Researcher: The target is the protein component of ribonuclease P from a Chloroflexota bacterium, and the binder is an antibody Fv.

Target sequence: MLPKRHRLTRSQDFTRARRFGRSSGSTLIALYLLPVRSSDIRIGFSVSKKIGKATIRNRVKRRMREAVRCHLPKLKPGQDLVFIARPAAAQASYGDLAEAIAHLLRRRGALVERMERAPNA

Starting Fv: VH: QVQLVQSGGEVKKPGASVKVSCKASGYTFDDHDLSWVRQAPGQGLEWMGWIHPLIGETNYEQKFQGRVTMTTDTSTGTAYMELRSLTSDDTAVYYCARDGLPGPWSDPGESDAVWGQGTTVTVSS VL: DIQLTQSPDSLAVSLGERATINCKSSQSLYYSNIGKNALAWYQQKPGQPPKLLIYWASTRASGVPDRFSGSGSGTDFTLTISSLQAEDVAVYYCQQDGGDLYTFGGGTKVDIK

Co-folded model of the target and the binder:
């Protein structure tokens, strides 16, 4: 579960991220990344109603949330991120979802650079 | 070469319904909101609503709540707008539009605004 | 509900002269998260769909001549055509695009005097 300060909750913020953010997609997940002026990191999740029943949609949503949570310490500040599960995500393993999320975050430059370069010691 | 191509004009009687189609090409259809906007003869532009094809979410202007249904067929990249219980006040050109504001991070000079050619719907007794 | 009021309703301007169109919003269009105003300007010629001219209040869209400029912030916005050309005869609309609902201004018809 994401901390409350990191949750994107308002409908208009989802719409703005989808419309004004940079999009990136895989067969499983679409990502919209909107840079913002604050230092906040806010993350929202949606699933296609075409995925299936509410129980399936809720399961997929929870899995995406968990996969993103593992990256939270490395996310750049000042971004709104919206992840939307495509219908194929209903049949995907957790590992496939997590790999898709990691790939999308990297492709959009959503993660801070690795620290191993900083210590030239 | 992003394109939105709409179905042909229609003449309807009051009380009927109309369903306008909008075929998209040249972009990832599922990932962008698509809006419907109408314009009565000699009048300004009136936003009706949008649909996000991937999540199936819709948002309709209050005036159209209960009379409009927006749908998509993602296998063909086609959006539909159905307006029911037509009156003469619904005589207009109906446009589909992919959301037109480029993000603040878009490349300079890149435009995301795409409009269909319009579909004339005439409602007459 | 955000209401947009355009003025004037129509405008006649000699070729080469400045045309100025105003748009007033009932609520601020400033989106502090991105530091920009969610206001766009469209041009519409007879028989054609609208064409985006300006977004984020002041950024010209691709292919739009530099004689078109947008300014303003918060609730008051202006579209300026610095030197009107014959091809600029059209109706101009402002549009707010700040979230779940979109609205258009009533339009301003620009003609050659």
């Amino acid at each position: 579960m994401l901390p409350k300060r990191h949750r994107l909750t308002r409908s208009q913020d989802f719409t703005r991220a989808r419309r004004f953010g940079r999009s990136s997609g895989s067969t499983l997940i679409a990502l919209y990344l909107l840079p913002v002026r604050s230092s906040d990191i806010r993350i929202g999740f949606s699933v296609s109603k075409k995925i299936g029943k509410a129980t399936i949609r809720n399961r997929v949503k929870r899995r995406m949330r968990e996969a993103v949570r593992c990256h939270l310490p490395k996310l750049k500040p000042g971004q709104d991120l919206v992840f939307i599960a495509r219908p194929a995500a209903a049949q995907a393993s957790y590992g496939d979802l997590a790999e898709a999320i990691a790939h999308l975050l990297r492709r959009r430059g959503a993660l801070v650079e690795r620290m191993e370069r900083a210590p030239n010691a | 070469q992003v394109q939105l191509v709409q179905s042909g004009g229609e003449v309807k009687k009051p009380g009927a319904s109309v369903k306008v189609s909008c075929k998209a090409s040249g972009y990832t259809f599922d990932d962008h909101d698509l809006s419907w906007v109408r314009q009565a003869p000699g009048q300004g532009l009136e936003w009706m609503g949008w649909i996000h094809p991937l999540i199936g979410e819709t948002n309709y202007e209050q005036k159209f709540q209960g009379r409009v249904t927006m749908t998509t067929d993602t296998s063909t990249g086609t959006a539909y707008m159905e307006l029911r219980s037509l009156t003469s006040d619904d005589t207009a050109v109906y446009y589909c539009a992919r959301d037109g504001l480029p993000g603040p991070w878009s490349d300079p000079g890149e435009s995301d605004a795409v409009w269909g050619q319009g579909t004339t719907v005439t409602v007459s007794s | 509900d955000i209401q947009l009021t355009q003025s004037p309703d129509s405008l006649a301007v000699s070729l080469g002269e400045r045309a100025t169109i105003n748009c007033k919003s009932s609520q601020s269009l400033y989106y502090s998260n991105i530091g920009k105003n969610a206001l766009a300007w469209y041009q519409q010629k007879p028989g054609q769909p609208p064409k985006l001219l300006i977004y984020w209040a002041s950024t010209r869209a691709s292919g739009v001549p530099d004689r078109f400029s947008g300014s303003g912030s918060g609730t008051d916005f202006t579209l300026t055509i610095s030197s009107l050309q014959a091809e600029d005869v059209a109706v101009y609309y402002c549009q707010q695009d700040g979230g779940d609902l979109y609205t258009f201004g009533g339009g301003t018809k620009v003609d050659i005097k």

What is the site like?

Modeller: It is rich in arginine. A helix presents R16, R18, R19 and F20, neighbouring strands carry Y32, L34 and I84, and loops add R37 and R86. Binder residues take the prefix H: or L: and are numbered sequentially along each chain; unprefixed residues are the target's. All structures and outcomes here are model predictions, untested by experiment.

Researcher: What does H:G103K do in CDR-H3?

Modeller: Predicted binding is greatly improved, and this mutant becomes the current lead. Glycine only grazes R19 and F20. Lysine lies against F20 and hydrogen-bonds to the R19 backbone, which may be how a positive residue suits so basic a site.

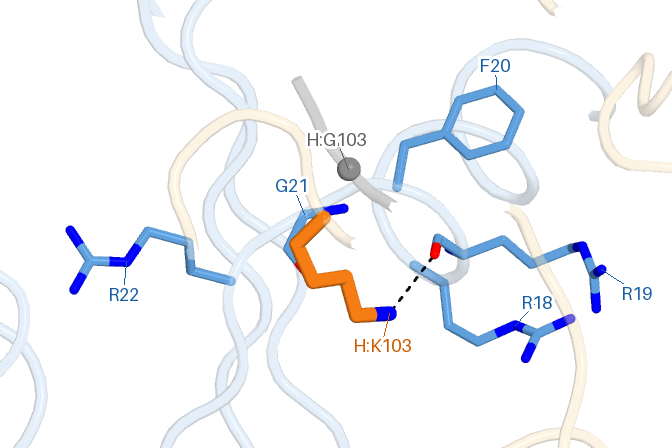
H:G103K near target R18 to R22, with the old side chain gray, the new one orange and target residues blue. Throughout, dashed lines are the polar contacts of just the one model drawn; some don't hold up in repeat predictions, and the text doesn't count them.

Researcher: And H:K103Y?

Modeller: It sharply reduces predicted binding. Tyrosine rests against F20, G21 and R22 but loses the backbone hydrogen bond. H:E110 gains a salt bridge to R22 while H:W105 loses contact with it, so the ring may disturb the loop's fit.

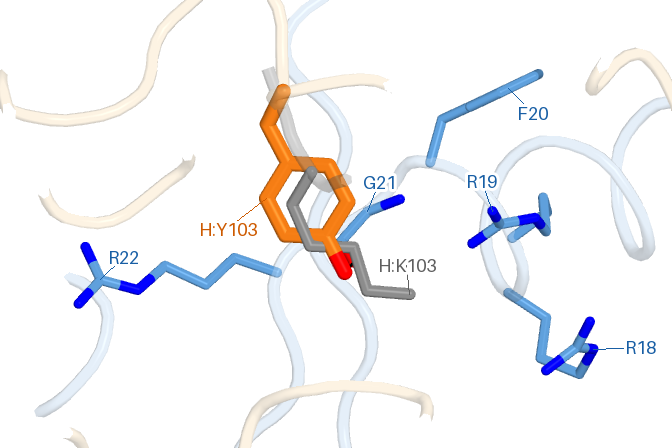
H:K103Y beside target R19, F20, G21 and R22.

Researcher: What about H:K103P?

Modeller: Predicted binding is reduced, so lysine stays. Proline gives up the hydrogen bond and only brushes F20, though H:P104 now reaches L34. Its rigid backbone may suit this loop poorly.

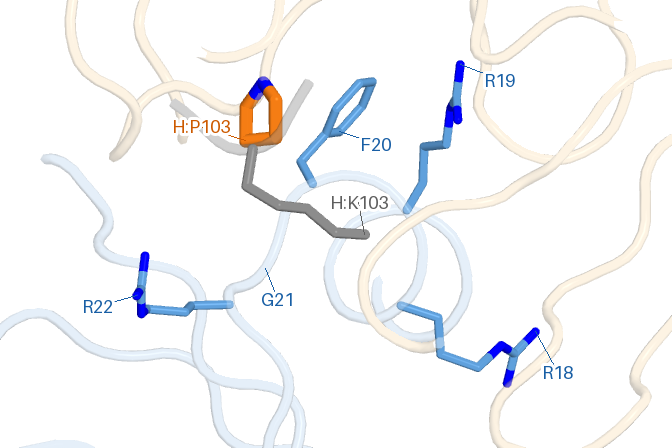
H:K103P with target residues R18 to R22.

Researcher: How does H:H52F fare in CDR-H2?

Modeller: Predicted binding is improved, and the mutation joins the current lead. Phenylalanine loses histidine's hydrogen bond to R18 but still lies against it and also reaches I84, so nonpolar contact seems more valuable here. H:I55 gains contact with S48, and H:K103 bonds to the R18 backbone.

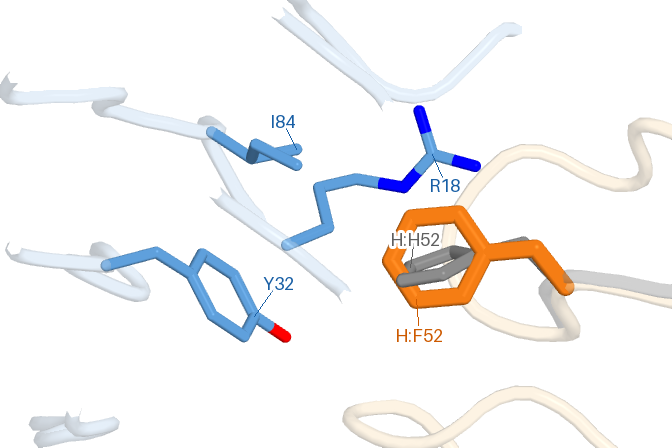
H:H52F among target R18, Y32 and I84.

Researcher: What happens with L:Y30V in CDR-L1?

Modeller: Predicted binding is essentially unchanged, and the current lead keeps tyrosine. Valine drops the hydrogen bond to R37 and makes no lasting contact. L:Y31 gains contact with F20 and L34, which may compensate.

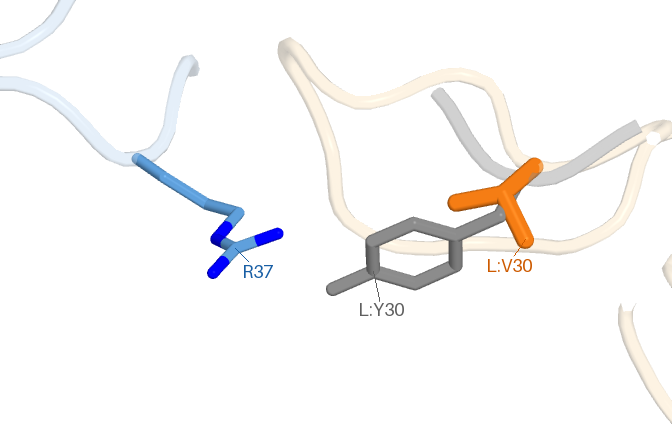
L:Y30V and target R37.

Researcher: And H:L54G, in CDR-H2?

Modeller: That reduces predicted binding. Leucine sits against I84 and R86, with its backbone hydrogen-bonded to S48. Glycine merely skims S48, probably leaving that surface uncovered.

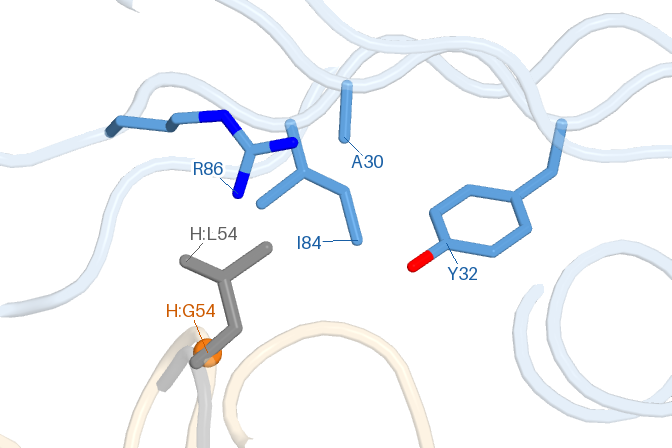
H:L54G facing target A30, Y32, I84 and R86.

Researcher: What does H:D31T do in CDR-H1?

Modeller: Predicted binding is reduced. Threonine keeps the backbone hydrogen bond to Y32 but cannot form aspartate's salt bridge with R86. H:D30 pairs with R86 instead, apparently an incomplete substitute.

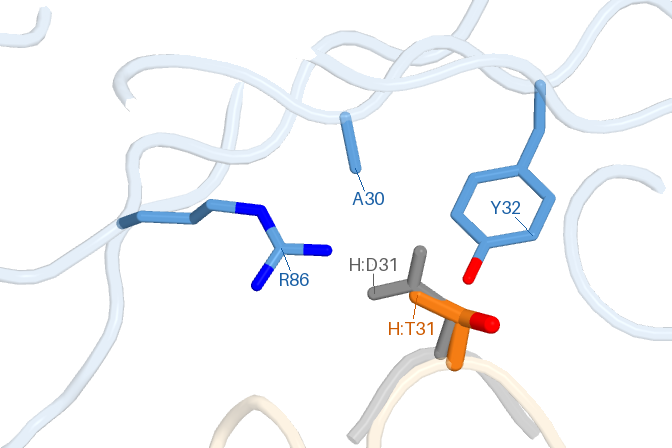
H:D31T near target A30, Y32 and R86.

Researcher: What if the current lead reverts to glycine with H:K103G?

Modeller: Predicted binding stays about the same, and lysine is retained. Its hydrogen bonds to the R18 and G21 backbones vanish, glycine hardly meets F20, and H:P104 loses F20. The contacts don't explain why this costs so little after lysine's earlier gain. Perhaps H:F52 makes the interface less dependent on it.

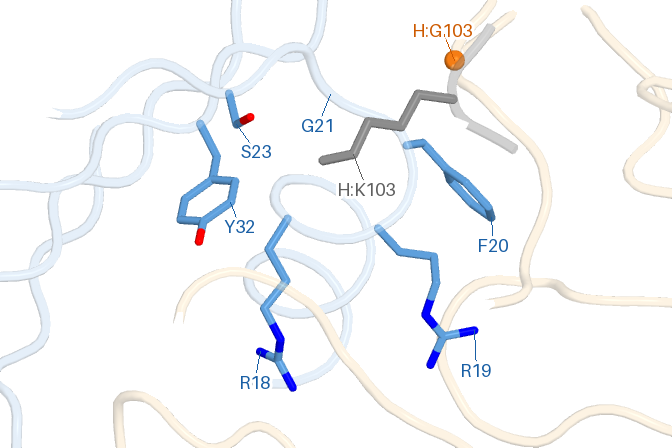
H:K103G beside target R18 to G21, S23 and Y32.

Researcher: How about H:L54N?

Modeller: This mutant shows a large reduction in predicted binding. Asparagine is close to leucine in size but polar, and it makes only glancing contact with A30, Y32, S48, I84 and R86. The backbone hydrogen bond goes too. An amide seems a poor match for this partly nonpolar patch.

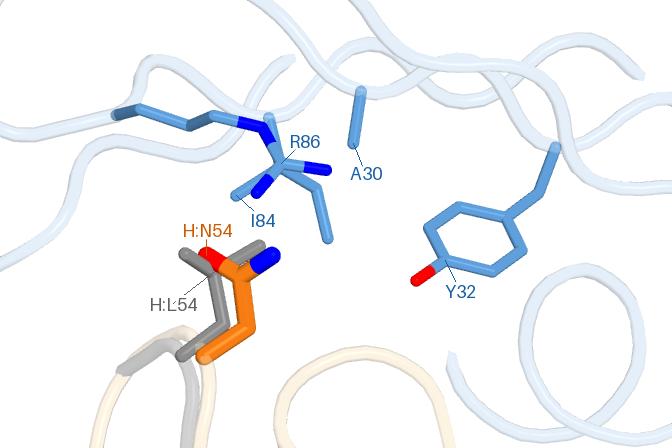
H:L54N facing target A30, Y32, I84 and R86.

Researcher: And H:K103R?

Modeller: Predicted binding is effectively unchanged, so lysine remains. Arginine still lies along R19 and F20, bonds to the R18 and R19 backbones in place of R18 and G21, and adds contact with Y32 and a hydrogen bond to S23. The extra contacts bring no evident benefit.

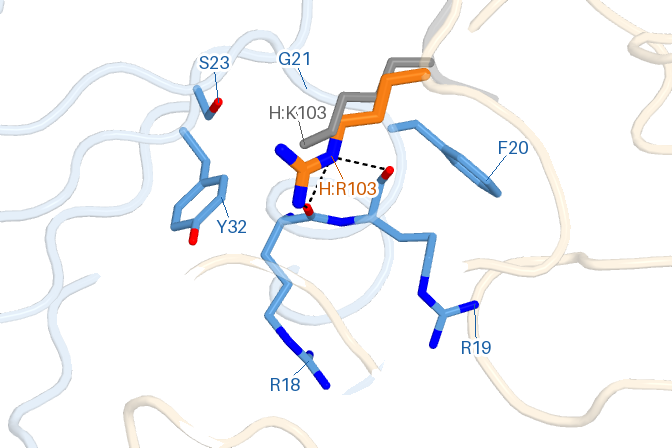
H:K103R beside target R18 to G21, S23 and Y32.

Researcher: What comes of H:G56D in CDR-H2?

Modeller: It improves predicted binding and is carried into the current lead. Glycine has no steady partner, and aspartate only just reaches K50. So faint a contact explains little, though longer-range attraction to the basic surface may help.

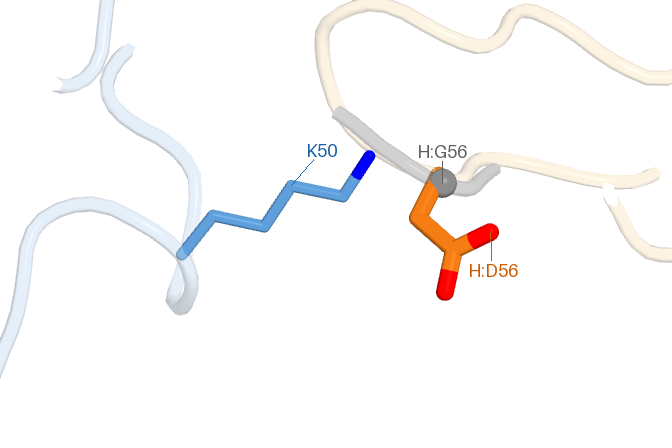
H:G56D and target K50.

Researcher: What about H:S106G in CDR-H3?

Modeller: Predicted binding is about level, and serine stays. It has no stable target contact to lose, and glycine just brushes R22. L:I34 loses contact with F20 at no apparent cost.

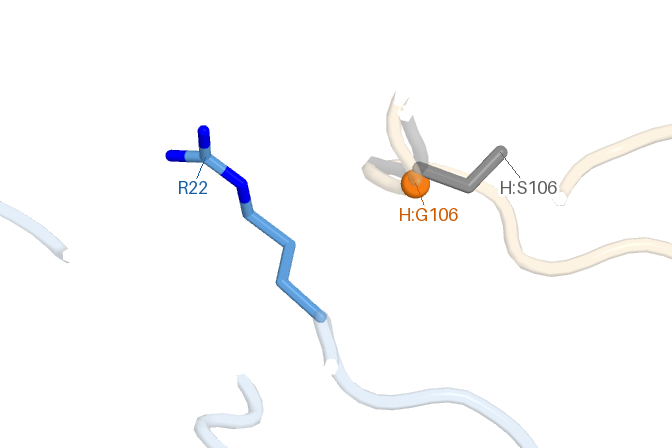
H:S106G and target R22.

Researcher: And L:Y102S in CDR-L3?

Modeller: Predicted binding is essentially unchanged, and the mutation is not kept. Tyrosine lies against R19 and hydrogen-bonds to it, whereas serine makes no steady contact. H:W50 also loses R18, L:N33 loses V36 and L:I34 loses F20. The contacts leave this tolerance unexplained.

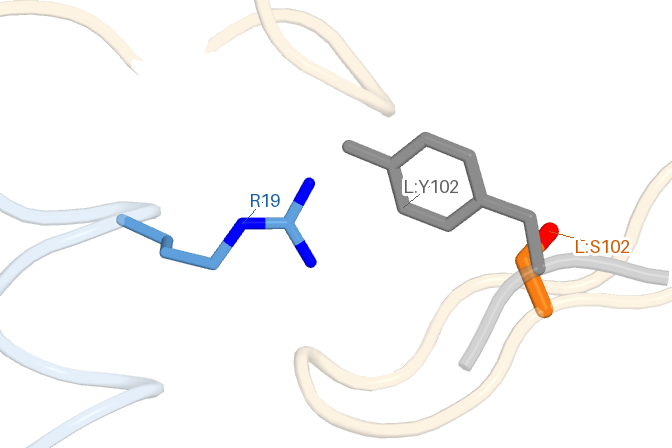
L:Y102S and target R19.

Researcher: How does H:L54K fare?

Modeller: Predicted binding is greatly reduced. Lysine keeps leucine's contact with I84 and adds A30, but brings a positive charge close to R86. H:D31 loses its salt bridge to R86 and changes how it bonds to Y32, and H:W50 loses R18. Repulsion and these losses probably outweigh a new H:D56 salt bridge to K50 and H:W105 contact with F20.

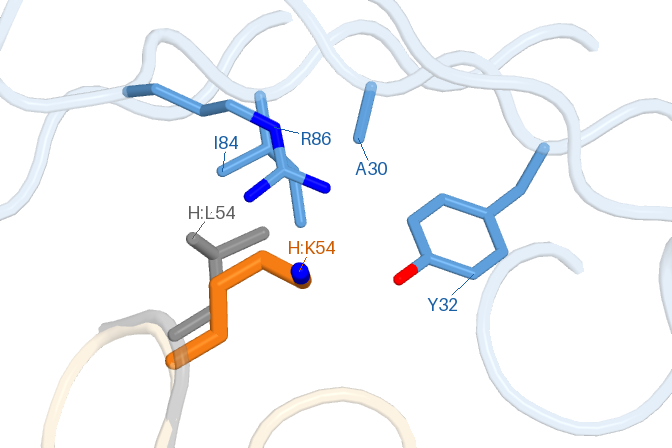
H:L54K facing target A30, Y32, I84 and R86.

Researcher: What does H:W50Y do?

Modeller: It leaves predicted binding about where it is, and tryptophan stays. The larger ring rests against R18, while tyrosine only grazes T15, R18 and R19. New contacts may offset that: H:K103 meets G21, and H:E110 forms a salt bridge with R108.

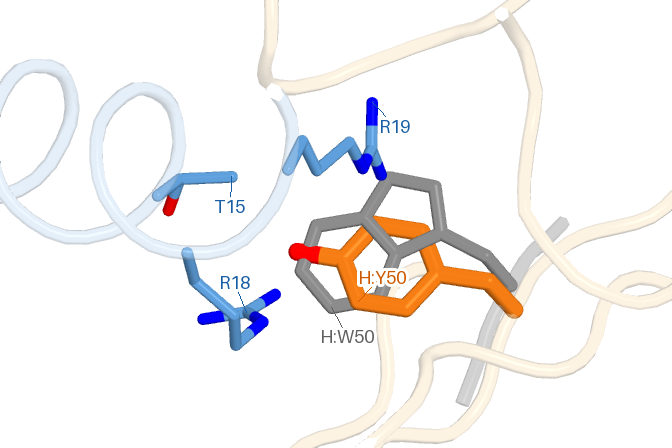
H:W50Y near target T15, R18 and R19.

Researcher: Which design is best overall?

Modeller: The one carrying H:H52F/H:G56D/H:G103K. Its predicted binding is greatly improved over the start, and its interface is modelled with confidence.

Final Fv: VH: QVQLVQSGGEVKKPGASVKVSCKASGYTFDDHDLSWVRQAPGQGLEWMGWIFPLIDETNYEQKFQGRVTMTTDTSTGTAYMELRSLTSDDTAVYYCARDGLPKPWSDPGESDAVWGQGTTVTVSS VL: DIQLTQSPDSLAVSLGERATINCKSSQSLYYSNIGKNALAWYQQKPGQPPKLLIYWASTRASGVPDRFSGSGSGTDFTLTISSLQAEDVAVYYCQQDGGDLYTFGGGTKVDIK

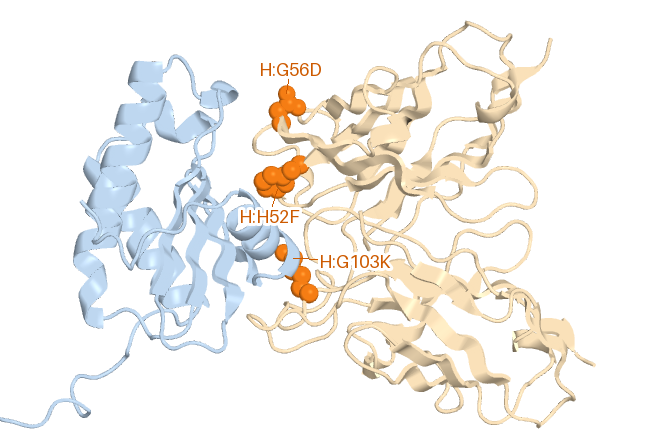
The whole final complex, with the target pale blue, the binder pale orange and side chains that differ from the start as orange spheres.

Researcher: So what does this target want from a binder?

Modeller: The predictions favor nonpolar contact around I84, from phenylalanine at H:52 and leucine at H:54, with acidic residues nearby: H:D31 against R86 and H:D56 towards K50. The model also pairs H:D33, H:E57 and L:D97 with R18 or R19, and places H:P104, L:I34 and L:W56 around F20, though no mutant tests those residues.

At H:103, lysine or arginine can reach the target's backbone, although glycine does about as well once H:F52 is present. L:30, L:102, H:50 and H:106 each tolerate the substitution tried. The predictions argue against tyrosine or proline at H:103, removing the charge at H:31, and glycine at H:54. Asparagine or lysine at H:54, beside I84 and R86, is especially unfavorable.